# Mutations in a minibinder against Spiribacter phosphoglycolate phosphatase

The target is phosphoglycolate phosphatase from Spiribacter, an enzyme that removes phosphate from 2-phosphoglycolate. The binding site combines a helical surface, where charged side chains surround a hydrophobic patch, with the loops beside it. Every structure and outcome described here is a computational prediction, and none is measured.

Target sequence: MSTTADDRAHAVLLDLDGTMLDTAPDLVDSLNLLRDERGLPPLPDEDFLHAVGHGSVPMIARGFNRHPGDEGFDQLRERFLAIYAERVSRRTSAYEGVDQTLAALETAGIPWGIVTNKPGWLTAPLLADLGYAGRPACVVTGDNLARRKPHPYQVTEAARQLDLPPAACLVVGDTERDIRAGRQAGTLTLVALYGYLSGDDHVEHWGADGLIGHPAELLRWVADPATPHRQAIAV

Starting binder sequence: MPSRSSRRERRRRYARRLMKQDKKIVKRLIKKLKKRLKDASDSDSDSSSSSSSSSSSSSRRRKILLRIARFEAGLPDLKELLKQ

A model of the two together, with the target as the first chain:
Amino acid sequence: MSTTADDRAHAVLLDLDGTMLDTAPDLVDSLNLLRDERGLPPLPDEDFLHAVGHGSVPMIARGFNRHPGDEGFDQLRERFLAIYAERVSRRTSAYEGVDQTLAALETAGIPWGIVTNKPGWLTAPLLADLGYAGRPACVVTGDNLARRKPHPYQVTEAARQLDLPPAACLVVGDTERDIRAGRQAGTLTLVALYGYLSGDDHVEHWGADGLIGHPAELLRWVADPATPHRQAIAV
Amino acid sequence: MPSRSSRRERRRRYARRLMKQDKKIVKRLIKKLKKRLKDASDSDSDSSSSSSSSSSSSSRRRKILLRIARFEAGLPDLKELLKQ
């Protein structure tokens, strides 16, 4: 009900962690394995909910109270990522409804892609292990640290690879960084409320075009493939 | 507060350090996988596999080769990224 025909997307760009895939079990397991190597008891999954969607730095901060520049931080990060890389897909799966939503997009001829701050060397084996290799129309990873979300570069680059203006794309993510990147690039934006949100997240202040509680809800935001590209024809 | 150019310089140095660390991790992981590949090949050449398990052994070797390829394919050109 919130979308008119003029606001509908011709492509969908998904965040990975907390939007397409529930990666928290493997990330938390990897952090707690590192804690075990250091003689520390495990921390509960709840302690990491905010950190999971925000990368290795906040994971190490929560798990060890160590920050960049602190003694031992580089070794902790190196070991954490090495552990995670060897178990990247062990307990990770797509969120309920994601596979059906992706199939519906593919049947409708609507391209979908991934825009993630996760580095490519972790993203590629993860996608392959879960059977997604070759399915996204684009995969833009977070290897350029200066231009990661909330910087719009990755979203703009994804749109370029799809040969679409950003205004024809829909960005879906569970963090403020996703929404800011999409807005700055000029895309439609949706918050994935089913992702890694905490009480500290004031989602109403992110300026997204909509909120979704289930992945299939994004389908109300995409163009009918039987209707030709009127926006492209009019220009 | 430090200047904008000083903050940018610190961020670039930190990014370079993280990118170099990631490359080091990947090289070590690939090295471990190549060792597992050699061990799997040696096991397969022991004719004890003649009775039943050659397709299982071939499947394990194929999974290792695919994992190496995915780590390599997922590595960016670190020289190009460090220039940005």

The binder is an 84-residue minibinder that reaches the site with two helices. Helix 1 runs past target D74, R77, E78 and E86, while helix 2 meets target P125, D129 and the loop around D143. Both touch target W121. Each mutant is compared with the parent sequence, meaning the best design up to that point.

## K32->L + K79->E

In the starting design, binder K32 in helix 1 forms a salt bridge with target E86, and binder K79 in helix 2 has no consistent contact. Replacing both is predicted to destabilize the complex severely.

The mutant cannot be placed reliably on the target. Leucine cannot pair with a carboxylate, so the missing bridge is a plausible cause, although this mutant does not separate it from the charge reversal at position 79.

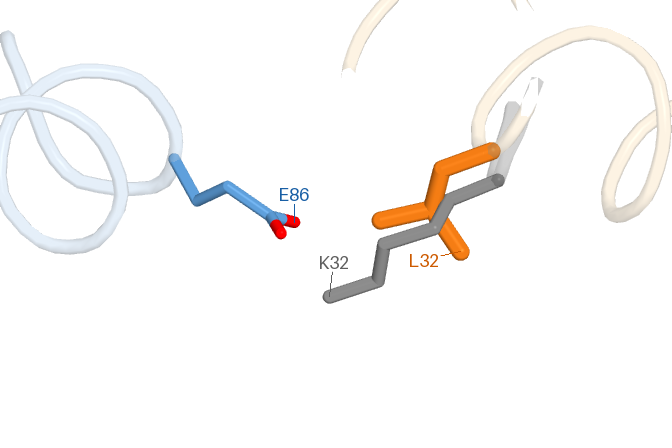
Binder K32->L near target E86, with the old side chain in gray, the new one in orange and the target in blue. Here and below, any dashes link polar atoms that lie close in one sampled model; a bond that most other predictions lack is treated as absent in the text.

## Q21->V + L81->M

Binder Q21 in helix 1 hydrogen-bonds to target R77 and the backbone of D74, and lies against E78. Binder L81 in helix 2 rests on target D143 and N144. The double mutant is a far poorer predicted binder.

No dependable binding mode emerges. Valine lacks the amide that makes the glutamine's hydrogen bonds, and methionine is more flexible than leucine, so either mutation could contribute.

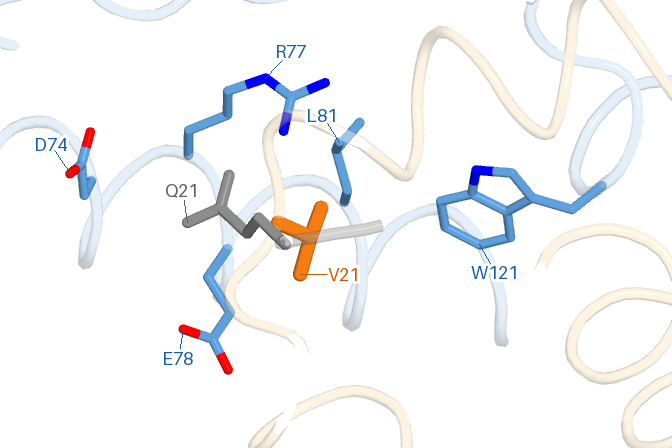
Binder Q21->V, laid onto the earlier pose, with target D74, R77, E78, L81 and W121.

## R17->E + K32->R

Both positions form salt bridges from helix 1, binder R17 with target D74 and binder K32 with target E86. Together the mutations are predicted to destabilize the complex strongly.

The binder shifts, and E17 finds no lasting partner. R32 keeps the bridge to E86 but sits near the like charge of target R79. Binder Q21 loses its packing against target E78, and binder R67 and F71 leave target P125. A negative charge facing D74 is a likely liability, but the arginine may share the cost.

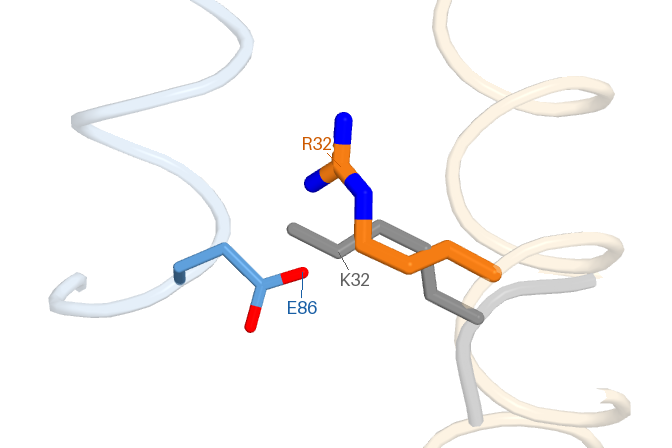
Binder K32->R beside target E86.

## V26->L + L81->Y

Binder V26 in helix 1 touches target W121, and binder L81 touches the target loop at D143 and N144. Predicted binding is much poorer with these substitutions.

The modelled placement is too uncertain to assign contacts. Both side chains grow, which may crowd surfaces that already fit, though their separate effects are unknown.

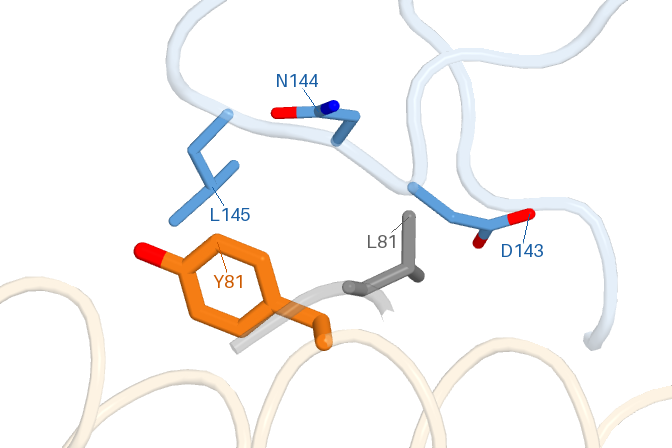
Binder L81->Y with target D143, N144 and L145.

## R28->M + L75->V

Binder R28 in helix 1 makes a salt bridge with target E78, while binder L75 in helix 2 only grazes target W121. This pair is predicted to destabilize the complex by a wide margin.

The prediction settles on no trustworthy arrangement. Methionine retains much of arginine's length but lacks its charge, which could matter opposite E78. Valine is also less suited to helices than leucine and may add to the loss.

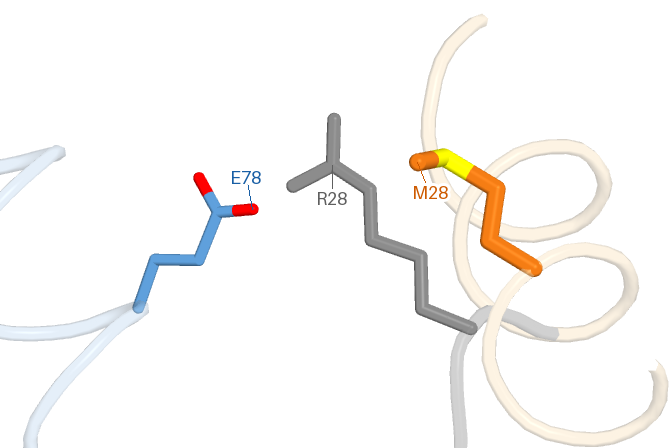
Binder R28->M, laid onto the earlier pose, with target E78.

## Q21->E + D22->E

Binder Q21 hydrogen-bonds to target D74 and R77. Its neighbor D22 forms a salt bridge with R77 and both hydrogen-bonds to and lies against target W121. The mutant is a poorer predicted binder.

It docks differently, with E21 making no persistent contact. E22 now meets target L193, L211 and I212, hydrogen-bonds to the backbone of G213 and approaches the like charge of E217. Added charge near D74 and E78, a longer acid at position 22, or both may disfavor the original arrangement.

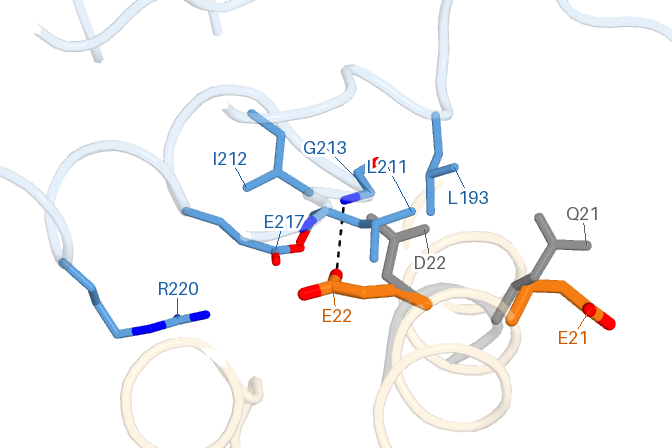
Binder Q21->E + D22->E, with the old binder laid onto the new pose, near target L193, L211, I212, G213, E217 and R220.

## S6->G

Binder S6 lies early in helix 1 and has no regular contact with the target. Glycine leaves the predicted stability of the complex essentially unchanged.

G6 also stays clear of the target, which probably explains the indifference. The starting design remains the parent sequence.

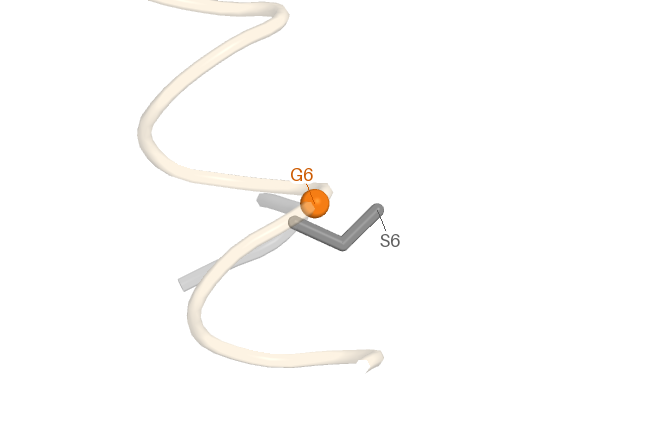
Binder S6->G, with no target residue close enough to be drawn.

## K32->L

Here binder K32, the salt-bridge partner of target E86, changes alone. The result is a far poorer predicted binder.

Again no reliable placement is found. K32->L is therefore sufficient for a large loss without K79->E, whose own effect remains unknown. The simplest inference is that this end of helix 1 depends on a positive charge opposite E86.

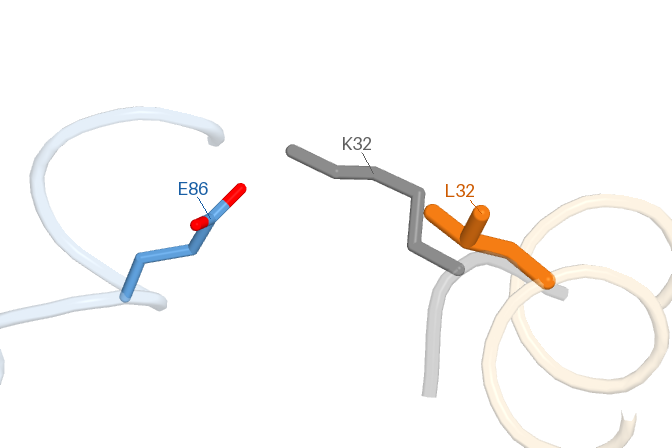
Binder K32->L, laid onto the earlier pose, with target E86.

## L18->E + M19->F

In helix 1, binder L18 lies against target R77 and L145, and binder M19 brushes target D143 and L145. The combination is predicted to stabilize the complex and becomes the parent sequence.

E18 preserves the leucine's packing and adds salt bridges to target R77 and R148, while F19 makes no consistent contact in this model. Binder Y14 moves from target P68 to L145, which binder A15 leaves. Binder Q21 and K24 gain packing against target R77 and E78, respectively. An acid between two arginines is an appealing explanation, but neither mutation is tested alone.

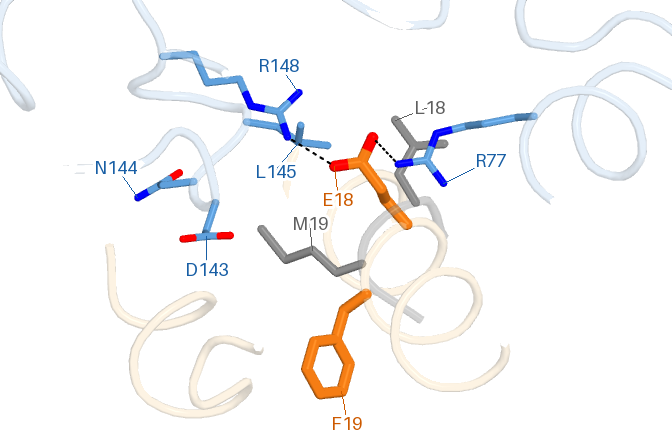
Binder L18->E + M19->F with target R77, D143, N144, L145 and R148.

## L29->V + F71->W

Binder L29 in helix 1 rests against target E86, and binder F71 in helix 2 covers target A85, W121 and P125. The mutant is about as good a predicted binder as the parent sequence, which is retained.

W71 reaches the same three residues, whereas the shorter V29 only skims A85 and E86. Among other shifts, binder L78 gains contact with W121, and binder E18 loses its bridge to target R148. Both mutations may be tolerated, or their effects may cancel.

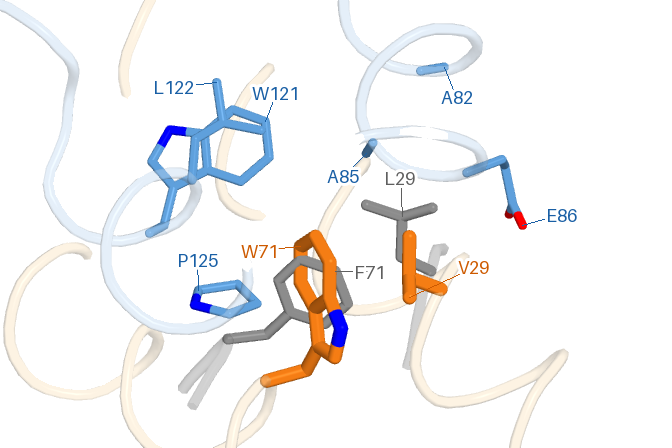
Binder L29->V + F71->W with target A82, A85, E86, W121, L122 and P125.

## P76->A

Binder P76 sits in helix 2 against target D143. Alanine is predicted to stabilize the complex, and the mutation is carried forward alongside E18 and F19.

A76 has no sustained target contact. Binder R12 and A15 gain contact with target L145, and binder Y14 returns from L145 to P68. Packing is lost between binder Q21 and target R77, and between binder R70 and target P125. The benefit is probably indirect: proline lacks a backbone amide hydrogen and can distort a helix, so alanine may let the binder seat better.

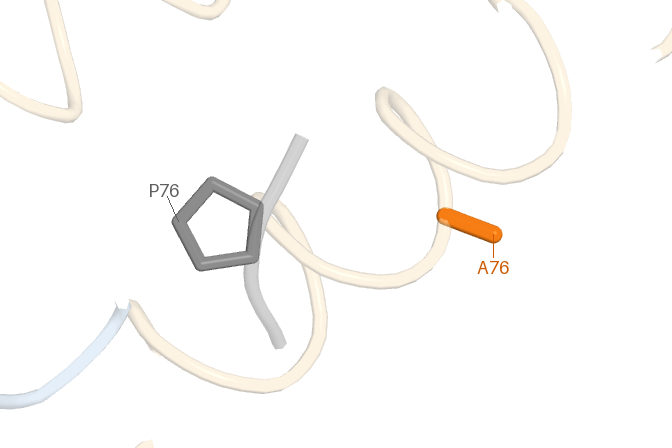
Binder P76->A, with the old binder laid onto the new pose and no target residue close enough to be drawn.

## F19->K

In the current parent sequence, binder F19 lies against target D143, N144 and L145. Lysine at this position gives a poorer predicted binder.

K19 makes only glancing contact with D143 and forms no salt bridge. Binder R12 and R16 lose L145, although binder R70 regains target P125. A broad ring appears to fit this loop better than a flexible charged chain, so F19 may contribute more than its first model suggests.

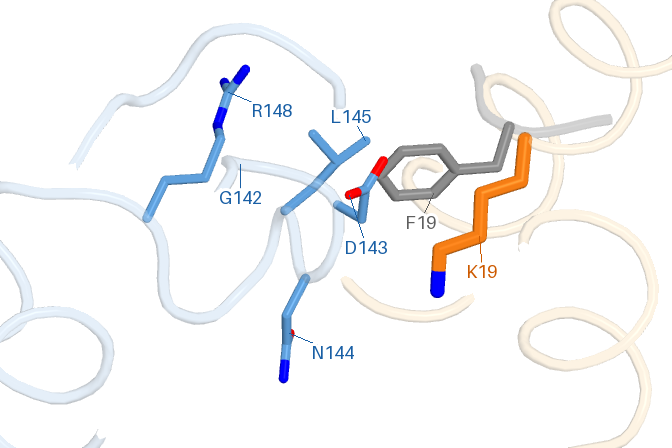
Binder F19->K with target G142, D143, N144, L145 and R148.

## V26->F

Binder V26 presents a small branched side chain to target W121. Phenylalanine is predicted to destabilize the complex substantially.

F26 still touches W121, but binder F71 no longer does, and binder K24 and K32 lose their packing against target E78 and E86. The ring probably takes up too much room and disturbs its neighbors. A size limit would also fit the earlier mutant containing V26->L.

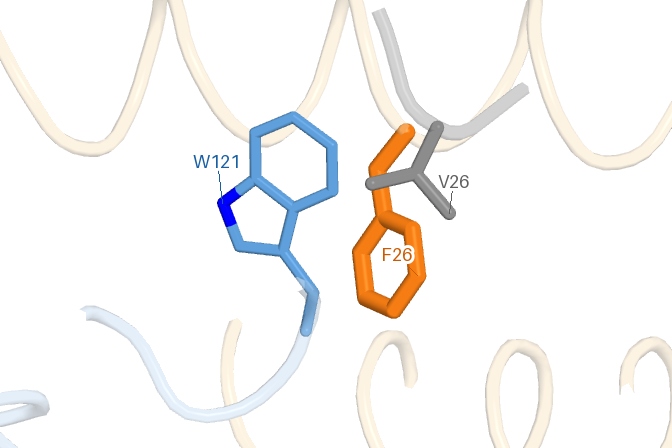
Binder V26->F beside target W121.

## Q21->R

Binder Q21 hydrogen-bonds to target R77 and the D74 backbone while resting against E78. With arginine, the design is a much poorer predicted binder.

R21 lies against R77 and E78, but both hydrogen bonds disappear and its charge sits close to that of R77. Further along helix 1, binder R12 and R16 lose target L145, and binder Y14 loses P68. The position seems to suit a neutral amide that can both donate and accept hydrogen bonds, consistent with the valine and glutamate double mutants.

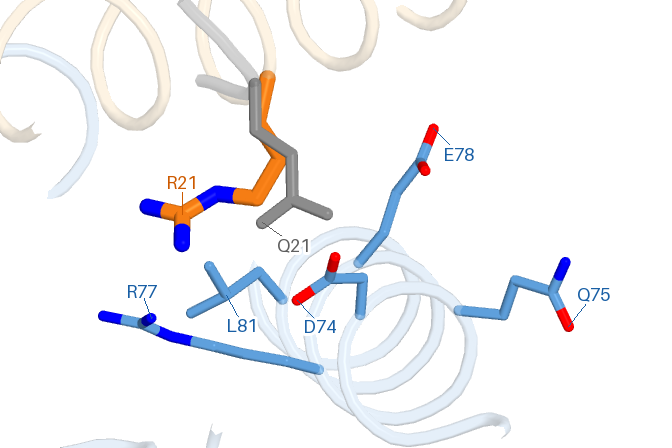
Binder Q21->R with target D74, Q75, R77, E78 and L81.

## D22->S

Binder D22 links target R77 and W121 through a salt bridge, a hydrogen bond and close packing. A large destabilization of the complex is predicted for serine.

The mutant has no well-defined position on the target. Serine is uncharged and shorter, so it probably cannot engage both partners. The earlier glutamate mutant hints that geometry matters as well as charge, though it also carries Q21->E.

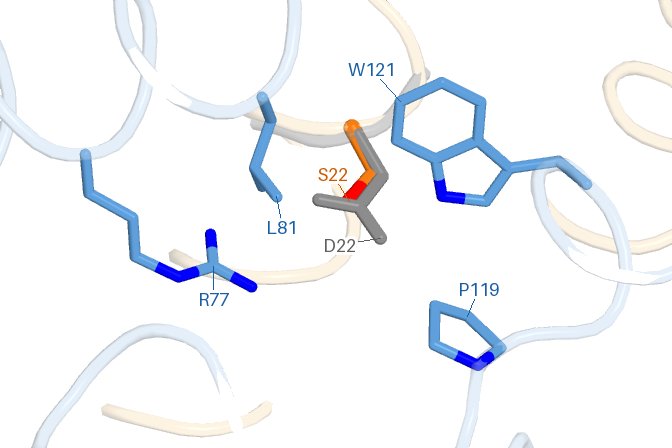
Binder D22->S with target R77, L81, P119 and W121.

## L29->E

Binder L29 now touches both target E86 and W121. Glutamate has little net effect on predicted binding, and the parent sequence is kept.

E29 rests on target A85, close to the like charge of E86. Binder K32 loses its packing against E86 and approaches target R79. The contacts do not explain why these changes cost so little, but the result agrees with the valine mutant in suggesting a permissive position.

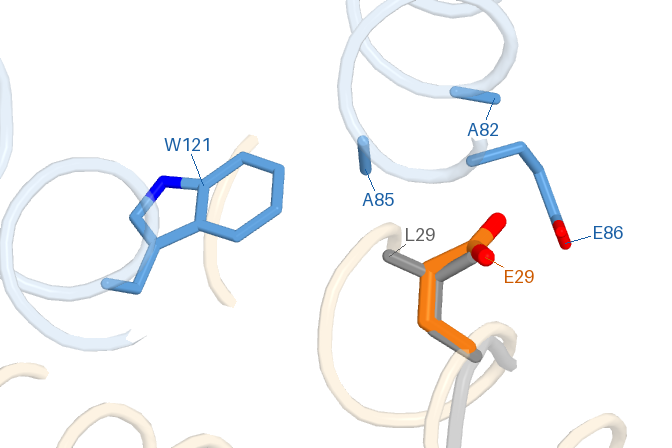
Binder L29->E with target A82, A85, E86 and W121.

## Final design and the preferences of the site

The best design carries L18->E + M19->F + P76->A. It is a far better predicted binder than the starting design, and its interface is modelled with confidence.

Final binder sequence: MPSRSSRRERRRRYARREFKQDKKIVKRLIKKLKKRLKDASDSDSDSSSSSSSSSSSSSRRRKILLRIARFEAGLADLKELLKQ

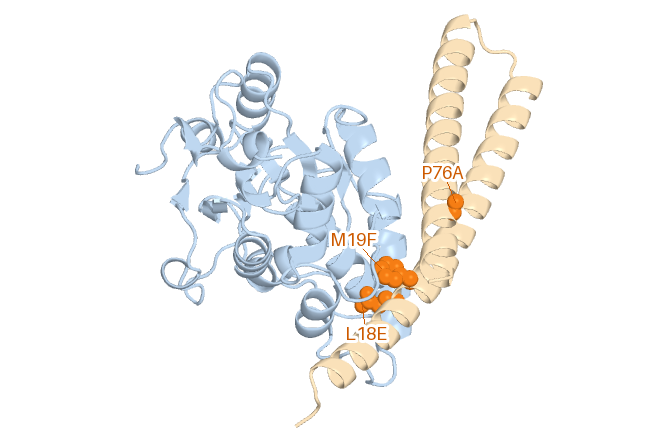
The final complex, with the target in pale blue, the binder in pale orange and the side chains that differ from the start as orange spheres.

The predictions favor a helix 1 that matches the target's charges position by position. Single mutations give the clearest support for a neutral amide at binder 21 beside target D74 and R77, aspartate at 22 between R77 and W121, and lysine at 32 opposite E86. Binder R17 and R28, facing target D74 and E78, also appear worth keeping, and glutamate at 18 suits target R77 and R148, although all three are tested only in pairs.

For packing, the models favor a small hydrophobic residue at binder 26 against target W121 and phenylalanine at 19 against the D143 to L145 loop. Binder I25, F71 and L81 supply further contact, and alanine is preferred to proline at 76 in helix 2. Binder positions 6 and 29 accept the substitutions tried. The changes to avoid are added bulk at 26, a charge at 21, lysine at 19, and removal of the charges at 22 and 32.